# Fitting a minibinder to a Streptomyces amidase

How can one small protein satisfy a surface that is both greasy and charged? The site on this Streptomyces amidase mixed aromatic rings and methionines with acidic loops and an arginine, so a binder had to cover nonpolar patches without stranding polar groups. All structures and binding effects here were predicted by computation, and none was measured.

The target sequence: MGLLQCNPQSPPPAPGPHRFVLVHEEFEGRSFDDERYEGLRANPPDGCRPIDGVCFALGCERPGPTMLDAIAETLAEIRREHGLVMNSLGIEPKEWMDDGKDGFGAQIVAHLLLMARYRAASLGYGRAELVRLLDATGV

The starting binder, 89 residues long: NDEVVDRIKDFVMNSKKRLVEIARNGGSPEEVEKLLKEIVKEAVELYEELVEEFPDVDVSEVIKMLAYSLLDIGFLGSKVIDYIKRKQQ

Modelled complex:
């Protein structure tokens, strides 16, 4: 058992690339060929490629100090460059079994947070309400 | 066993496709609820088939994969129900 690894003066090389699948669960219109995805099909983030699944998906290999950071940065880039919020993850059945610390366990965390975001929006809760809840737990 | 994982992956993909098709074809919340009940039954049947067909499989792994898969399918199903209810207005 050791201390947290992050030392700003001598950071280790960023781990990665991290692999994950982002999904846009949307039911109106068409799926993969819908015009809303034209930008993402033509110009996906580096290391990402479109996947023609049940819903539009993006297979990603992204750098970052952790899996969760890589997922978050990729979500932010897609929102910024294409105006879309990928709202789910494509987690394979075997990945649910991964008890590893920062890899596939982070996918579970991201997936749960995206569902919480969905429910919060439905109830009219914003960022402040969610942050307040997390602050109350001491995280 | 790769074949067990592939069987579960196919089950999840097919289940999600059926849910999304209800949404895209103008179905009802009742159809989604009925389908979700059928999916649970199908997951139990798949578990029984896998344990019988692959006697050396780790049963706890199969149960966990199916349990998390059903949670994931349920998240999608709830989004589908919400979508249908919004369109009914």
């Amino acid at each position: 058992m050791g201390l947290l690894q992050c030392n700003p003066q001598s950071p280790p090389p960023a781990p990665g690339p991290h692999r994950f699948v982002l999904v846009h669960e949307e039911f109106e219109g068409r799926s993969f060929d819908d015009e809303r995805y034209e930008g993402l099909r033509a110009n996906p983030p580096d290391g990402c490629r479109p996947i023609d699944g049940v819903c539009f998906a993006l297979g990603c290999e992204r750098p970052g100090p952790t899996m969760l950071d890589a997922i978050a940065e990729t979500l932010a880039e897609i929102r910024r460059e294409h105006g879309l919020v990928m709202n789910s993850l494509g987690i394979e059945p075997k990945e649910w079994m991964d008890d590893g610390k920062d890899g596939f366990g982070a996918q579970i965390v991201a997936h749960l947070l995206l569902m919480a975001r969905y429910r919060a929006a439905s109830l009219g809760y914003g960022r402040a309400e969610l942050v307040r809840l997390l602050d109350a737990t001491g995280v | 066993n790769d074949e067990v994982v592939d069987r579960i992956k196919d089950f999840v993909m097919n289940s999600k496709k059926r849910l999304v098709e209800i949404a895209r074809n103008g179905g009802s919340p009742e159809e989604v609820e009925k389908l979700l009940k059928e999916i649970v039954k199908e997951a139990v049947e798949l578990y029984e088939e896998l344990v019988e067909e692959f006697p050396d499989v780790d049963v706890s792994e199969v149960i966990k994969m199916l349990a998390y898969s059903l949670l994931d399918i349920g998240f999608l199903g709830s989004k589908v129900i919400d979508y249908i209810k919004r369109k009914q207005q």

The binder met the target through its first and third helices. Each candidate carried one swap in the incumbent, the best binder design so far.

## p.Lys16Phe

The swap p.Lys16Phe left the design about level by the score. In the first helix, lysine had grazed target Val54, and phenylalanine only brushed Val54 and Glu25. The ring apparently found little to cover, and the starting design stayed.

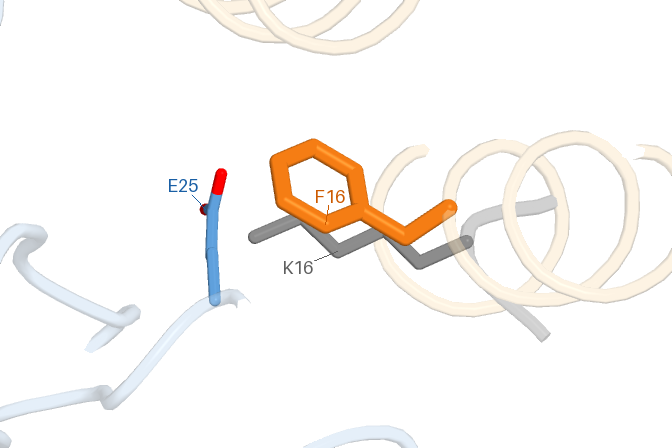
The p.Lys16Phe swap near target Glu25, with the old side chain gray, the new one orange and the target blue. The close-ups each come from a single predicted structure, whose polar contacts are dashed; the text goes by what most predictions agree on, which may be fewer bonds.

## p.Tyr83Lys

With p.Tyr83Lys came a poorer predicted binder. This third-helix tyrosine had rested against target Phe27 and Glu28. Lysine still touched both and formed salt bridges to target Glu26 and Glu28, which suggested that charge pairing could not replace a broad ring beside Phe27.

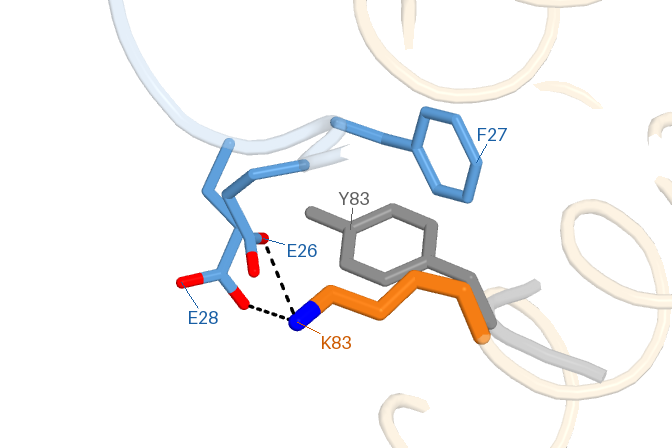
p.Tyr83Lys beside target Glu26, Phe27 and Glu28.

## p.Asp82Val

Predicted binding hardly moved with p.Asp82Val, which was not kept. The third-helix aspartate had hydrogen-bonded to target Tyr118 and paired with Arg119. Valine simply leaned on Tyr118, while binder Lys79 gained contacts with target Met115 and Tyr118, perhaps offsetting the loss.

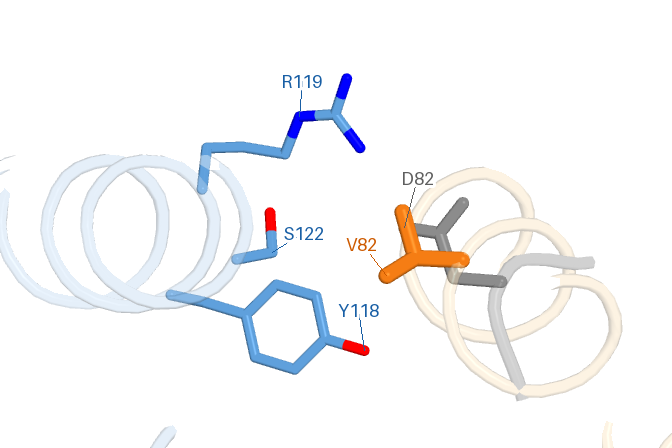
p.Asp82Val with target Tyr118, Arg119 and Ser122.

## p.Lys79Ala

The p.Lys79Ala candidate was inferior by the score. From the third helix, lysine had made a salt bridge to target Glu25 and a hydrogen bond to the Asn87 backbone. Alanine still touched target Phe27 and Tyr118 but made neither polar link, and binder Asp82 lost its bond to Tyr118.

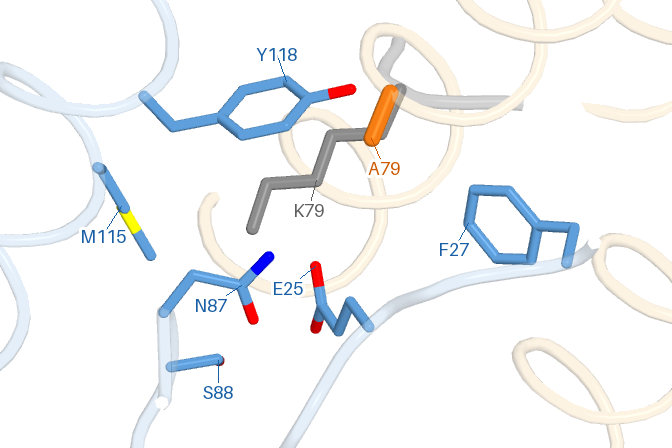
p.Lys79Ala among target Glu25, Phe27, Asn87 and Tyr118.

## p.Lys79Val

Likewise, p.Lys79Val was expected to give a weaker binder. Valine met the same two target rings and missed the same polar partners. Both results pointed to a need for lysine's reach and charged tip.

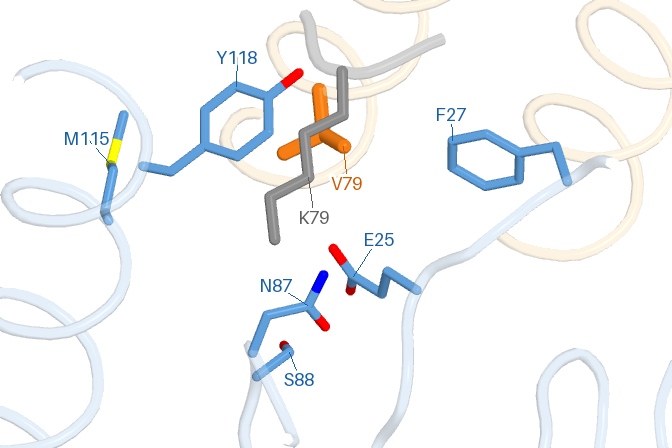
p.Lys79Val among target Glu25, Phe27, Asn87 and Tyr118.

## p.Asp72Gln

The p.Asp72Gln candidate was superior by the score and became the incumbent. Midway along the third helix, aspartate had touched target Trp96 and hydrogen-bonded to His111. Glutamine lay against His111 instead, and binder Tyr68 now supplied a hydrogen bond to that histidine. Burying a carboxylate is costly, so a neutral amide may have suited this partly nonpolar spot.

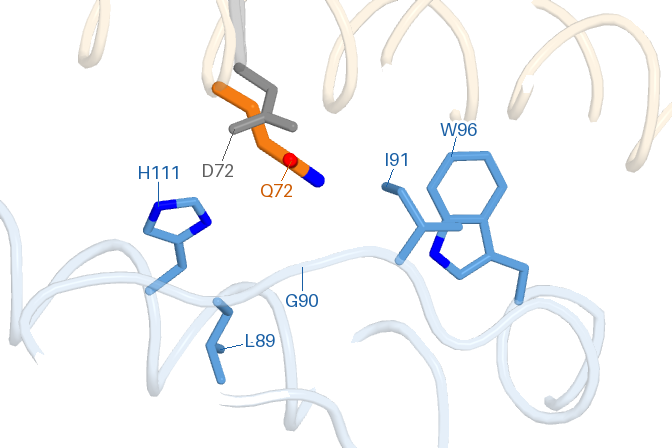
p.Asp72Gln near target Ile91, Trp96 and His111.

## p.Lys64Met

Against this new incumbent, p.Lys64Met gave a poorer predicted binder. The third-helix lysine had been forming a salt bridge with target Asp99, which methionine exchanged for contact with target Phe104. Binder Ile8 also came away from target Trp96.

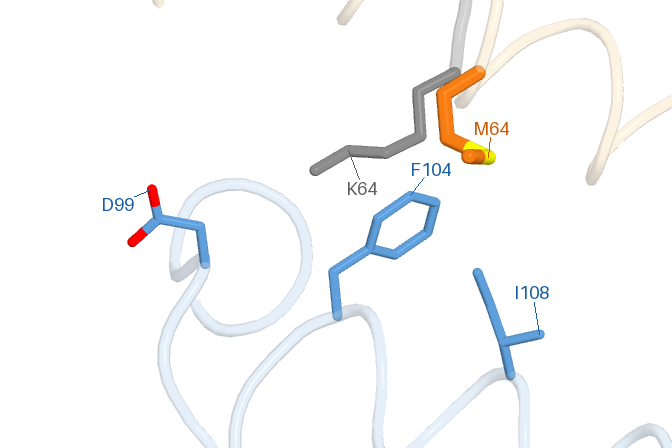
p.Lys64Met with target Asp99, Phe104 and Ile108.

## p.Lys64Leu

The p.Lys64Leu swap also proved inferior by the score. Leucine gave up the bridge to target Asp99 and only skimmed target Leu4, seemingly gaining little in return.

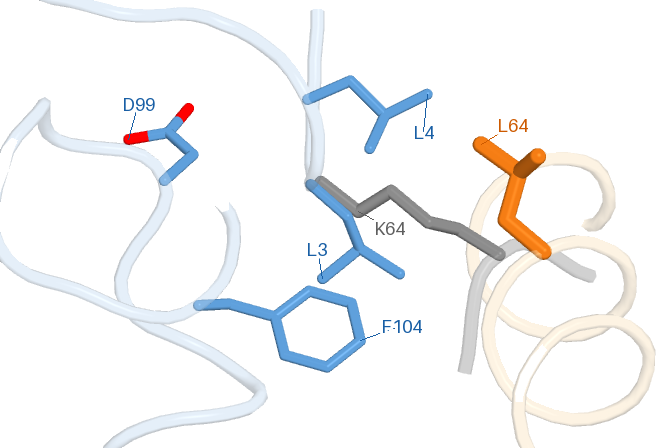
p.Lys64Leu with target Leu4, Asp99 and Phe104.

## p.Lys64Tyr

A weaker binder was expected from p.Lys64Tyr too. Tyrosine met target Phe104 in place of Asp99, and binder Phe75 lost touch with target Leu112. Three differently shaped neutral residues had fallen short, implying that positive charge mattered here.

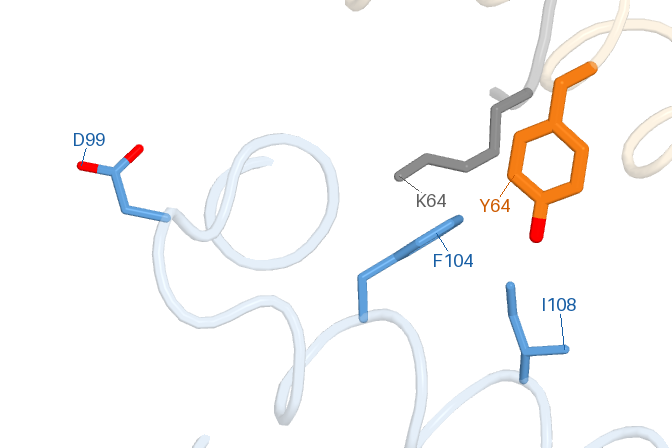
p.Lys64Tyr with target Asp99, Phe104 and Ile108.

## p.Arg24Glu

The charge reversal p.Arg24Glu produced a poorer predicted binder. From the first helix, arginine had hydrogen-bonded to the backbone of target Glu26 and Val54. Glutamate found a salt bridge with target Arg30, but a carboxylate cannot donate hydrogen bonds to backbone carbonyls, and that loss probably outweighed the gain.

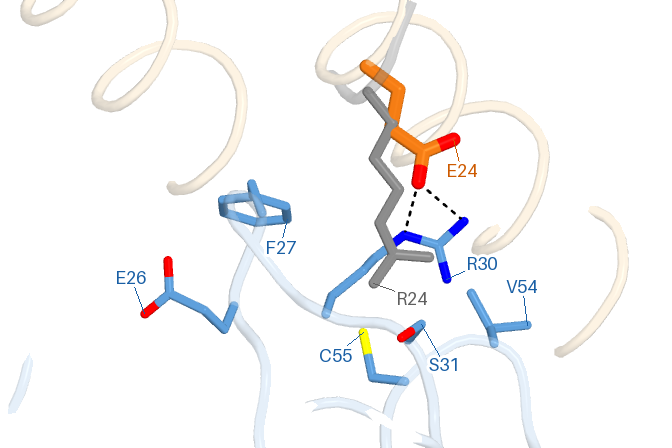
p.Arg24Glu near target Glu26, Arg30 and Val54.

## p.Leu71Tyr

By the score, p.Leu71Tyr was inferior. The third-helix leucine had scarcely reached target Leu112, whereas tyrosine pressed against Leu112 and His111 and hydrogen-bonded to the latter. These local gains did not explain the result, although binder Val5 and Ile8 changed partners, hinting that the larger ring shifted the fit.

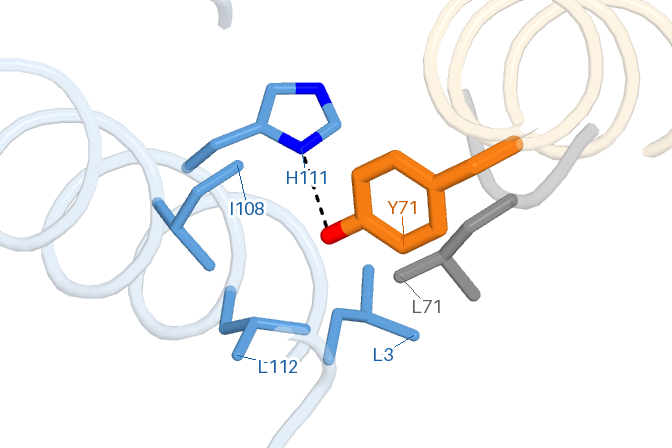
p.Leu71Tyr beside target Ile108, His111 and Leu112.

## p.Tyr68Val

The p.Tyr68Val candidate was expected to be a weaker binder. This third-helix tyrosine had nestled among target Trp96, Phe104, Ile108 and His111, hydrogen-bonding to the histidine. Valine reached only Ile108, and the bridge from binder Lys64 to target Asp99 disappeared.

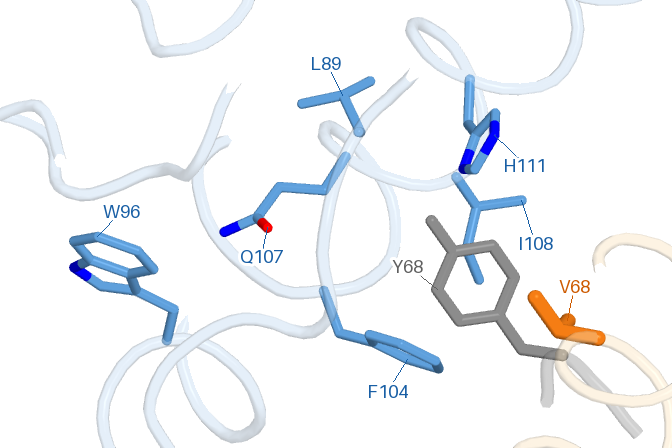
p.Tyr68Val among target Trp96, Phe104, Ile108 and His111.

## p.Tyr68Ile

With p.Tyr68Ile, the design was a far poorer predicted binder. Isoleucine retained target Phe104 and Ile108 but lost Trp96 and His111. Neither branched residue seemed able to replace tyrosine's ring and hydroxyl, though the contacts did not reveal why isoleucine cost more than valine.

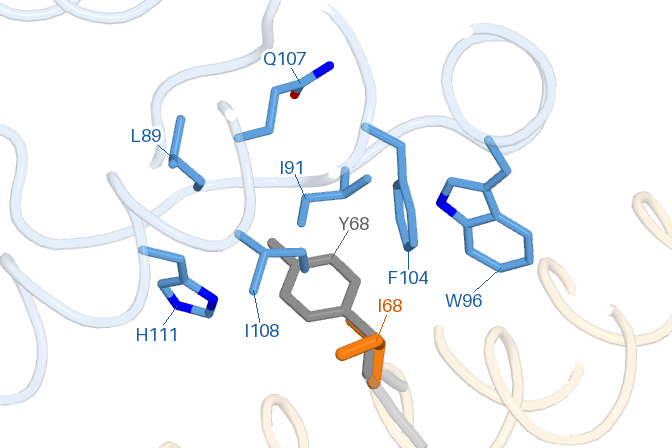
p.Tyr68Ile among target Trp96, Phe104, Ile108 and His111.

## p.Lys9Tyr

The swap p.Lys9Tyr made a better predicted binder and was carried forward alongside Gln72. In the first helix, lysine had been touching only target Ile91, while tyrosine covered both Ile91 and Pro93. Aromatic rings sit well against proline, which may explain the gain. It came despite losses elsewhere, including the bond from binder Lys79 to the target Asn87 backbone.

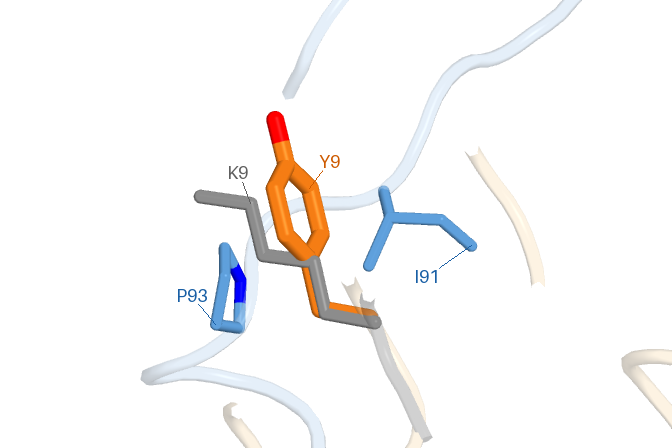
p.Lys9Tyr beside target Ile91 and Pro93.

## p.Val5Ala

Compared with the updated incumbent, p.Val5Ala was inferior by the score. Early in the first helix, valine had spanned target Pro93, Trp96 and Met97. Alanine no longer reached the proline, presumably leaving this patch less well covered.

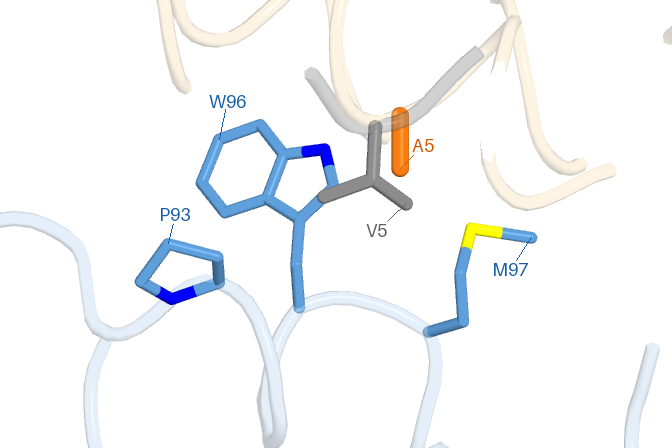
p.Val5Ala near target Pro93, Trp96 and Met97.

## p.Phe75Tyr

Adding a hydroxyl through p.Phe75Tyr yielded a poorer predicted binder. The third-helix ring stayed against target Met115 and Tyr118, adding contact with His111 and a hydrogen bond to the Leu114 backbone. However, binder Ser78 lost its bond to target Arg119. That loss, or the price of stripping water from the hydroxyl, may have tipped the balance.

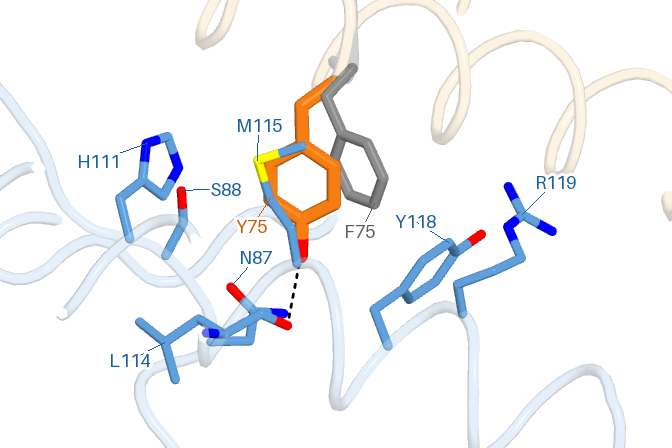
p.Phe75Tyr among target His111, Leu114, Met115, Tyr118 and Arg119.

## p.Arg86Met

The p.Arg86Met candidate was expected to bind about as well as the incumbent, which stayed. Near the end of the third helix, arginine had only grazed target Tyr118, and methionine found no lasting partner, so little seemed to be at stake.

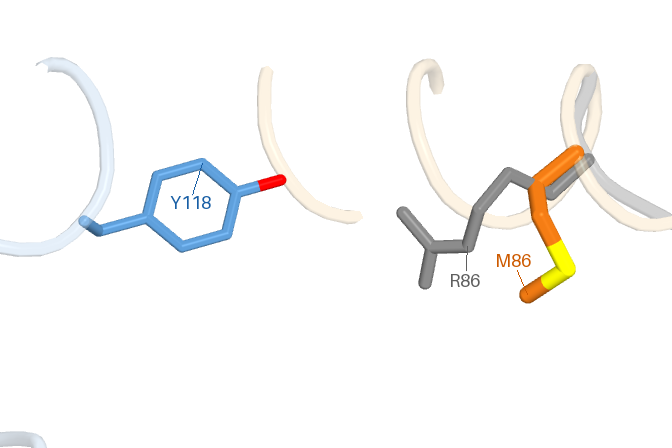
p.Arg86Met near target Tyr118.

## p.Lys64Arg

The conservative p.Lys64Arg was roughly equal by the score and was not adopted. In this incumbent, lysine lay against target Phe104, and arginine did the same. The tie fitted a preference for positive charge, although neither residue bridged to target Asp99 here.

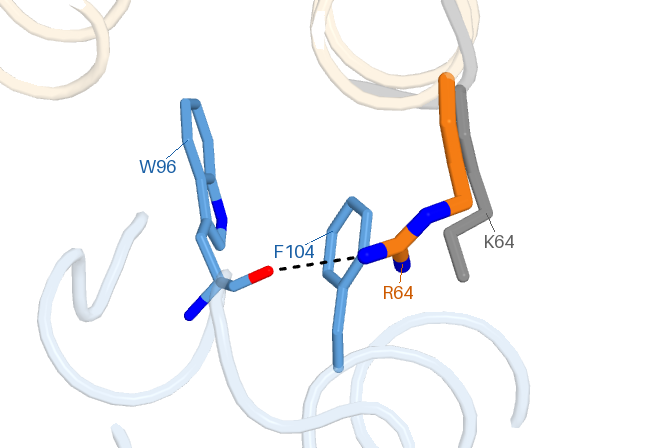
p.Lys64Arg beside target Trp96 and Phe104.

## The design with p.Lys9Tyr and p.Asp72Gln

The best design overall combined p.Asp72Gln and p.Lys9Tyr. It was a far better predicted binder than the start, and its interface was modelled with confidence.

Its sequence: NDEVVDRIYDFVMNSKKRLVEIARNGGSPEEVEKLLKEIVKEAVELYEELVEEFPDVDVSEVIKMLAYSLLQIGFLGSKVIDYIKRKQQ

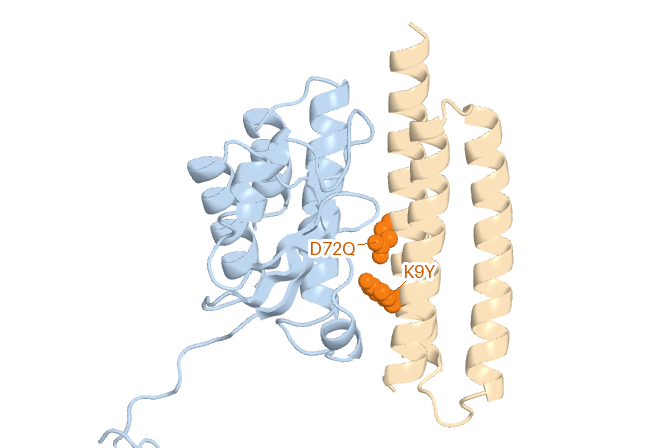
The final complex, with the target pale blue, the binder pale orange, and the side chains from p.Lys9Tyr and p.Asp72Gln as orange spheres.

## What this target wanted from a binder

On the binder's third helix, the predictions favored Tyr68 among the target's aromatic rings, neutral Gln72 beside target His111, and Phe75 against target Met115 and Tyr118. They also preferred a long, positive side chain at binder position 64, Lys79 reaching target Glu25, and Tyr83 against target Phe27.

On the first helix, they favored Val5 and aromatic Tyr9 around target Pro93, with Arg24 bonding to the target's loop backbone. Binder positions 16, 82 and 86 each tolerated the one replacement tried.

The swaps to avoid, by these predictions, were those that shrank binder residue 5, removed the ring at 68 or 83, put tyrosine at 71 or 75, or took positive charge from 24, 64 or 79. A new salt bridge or hydrogen bond was no guarantee of a better predicted binder when existing contacts were disturbed to make it.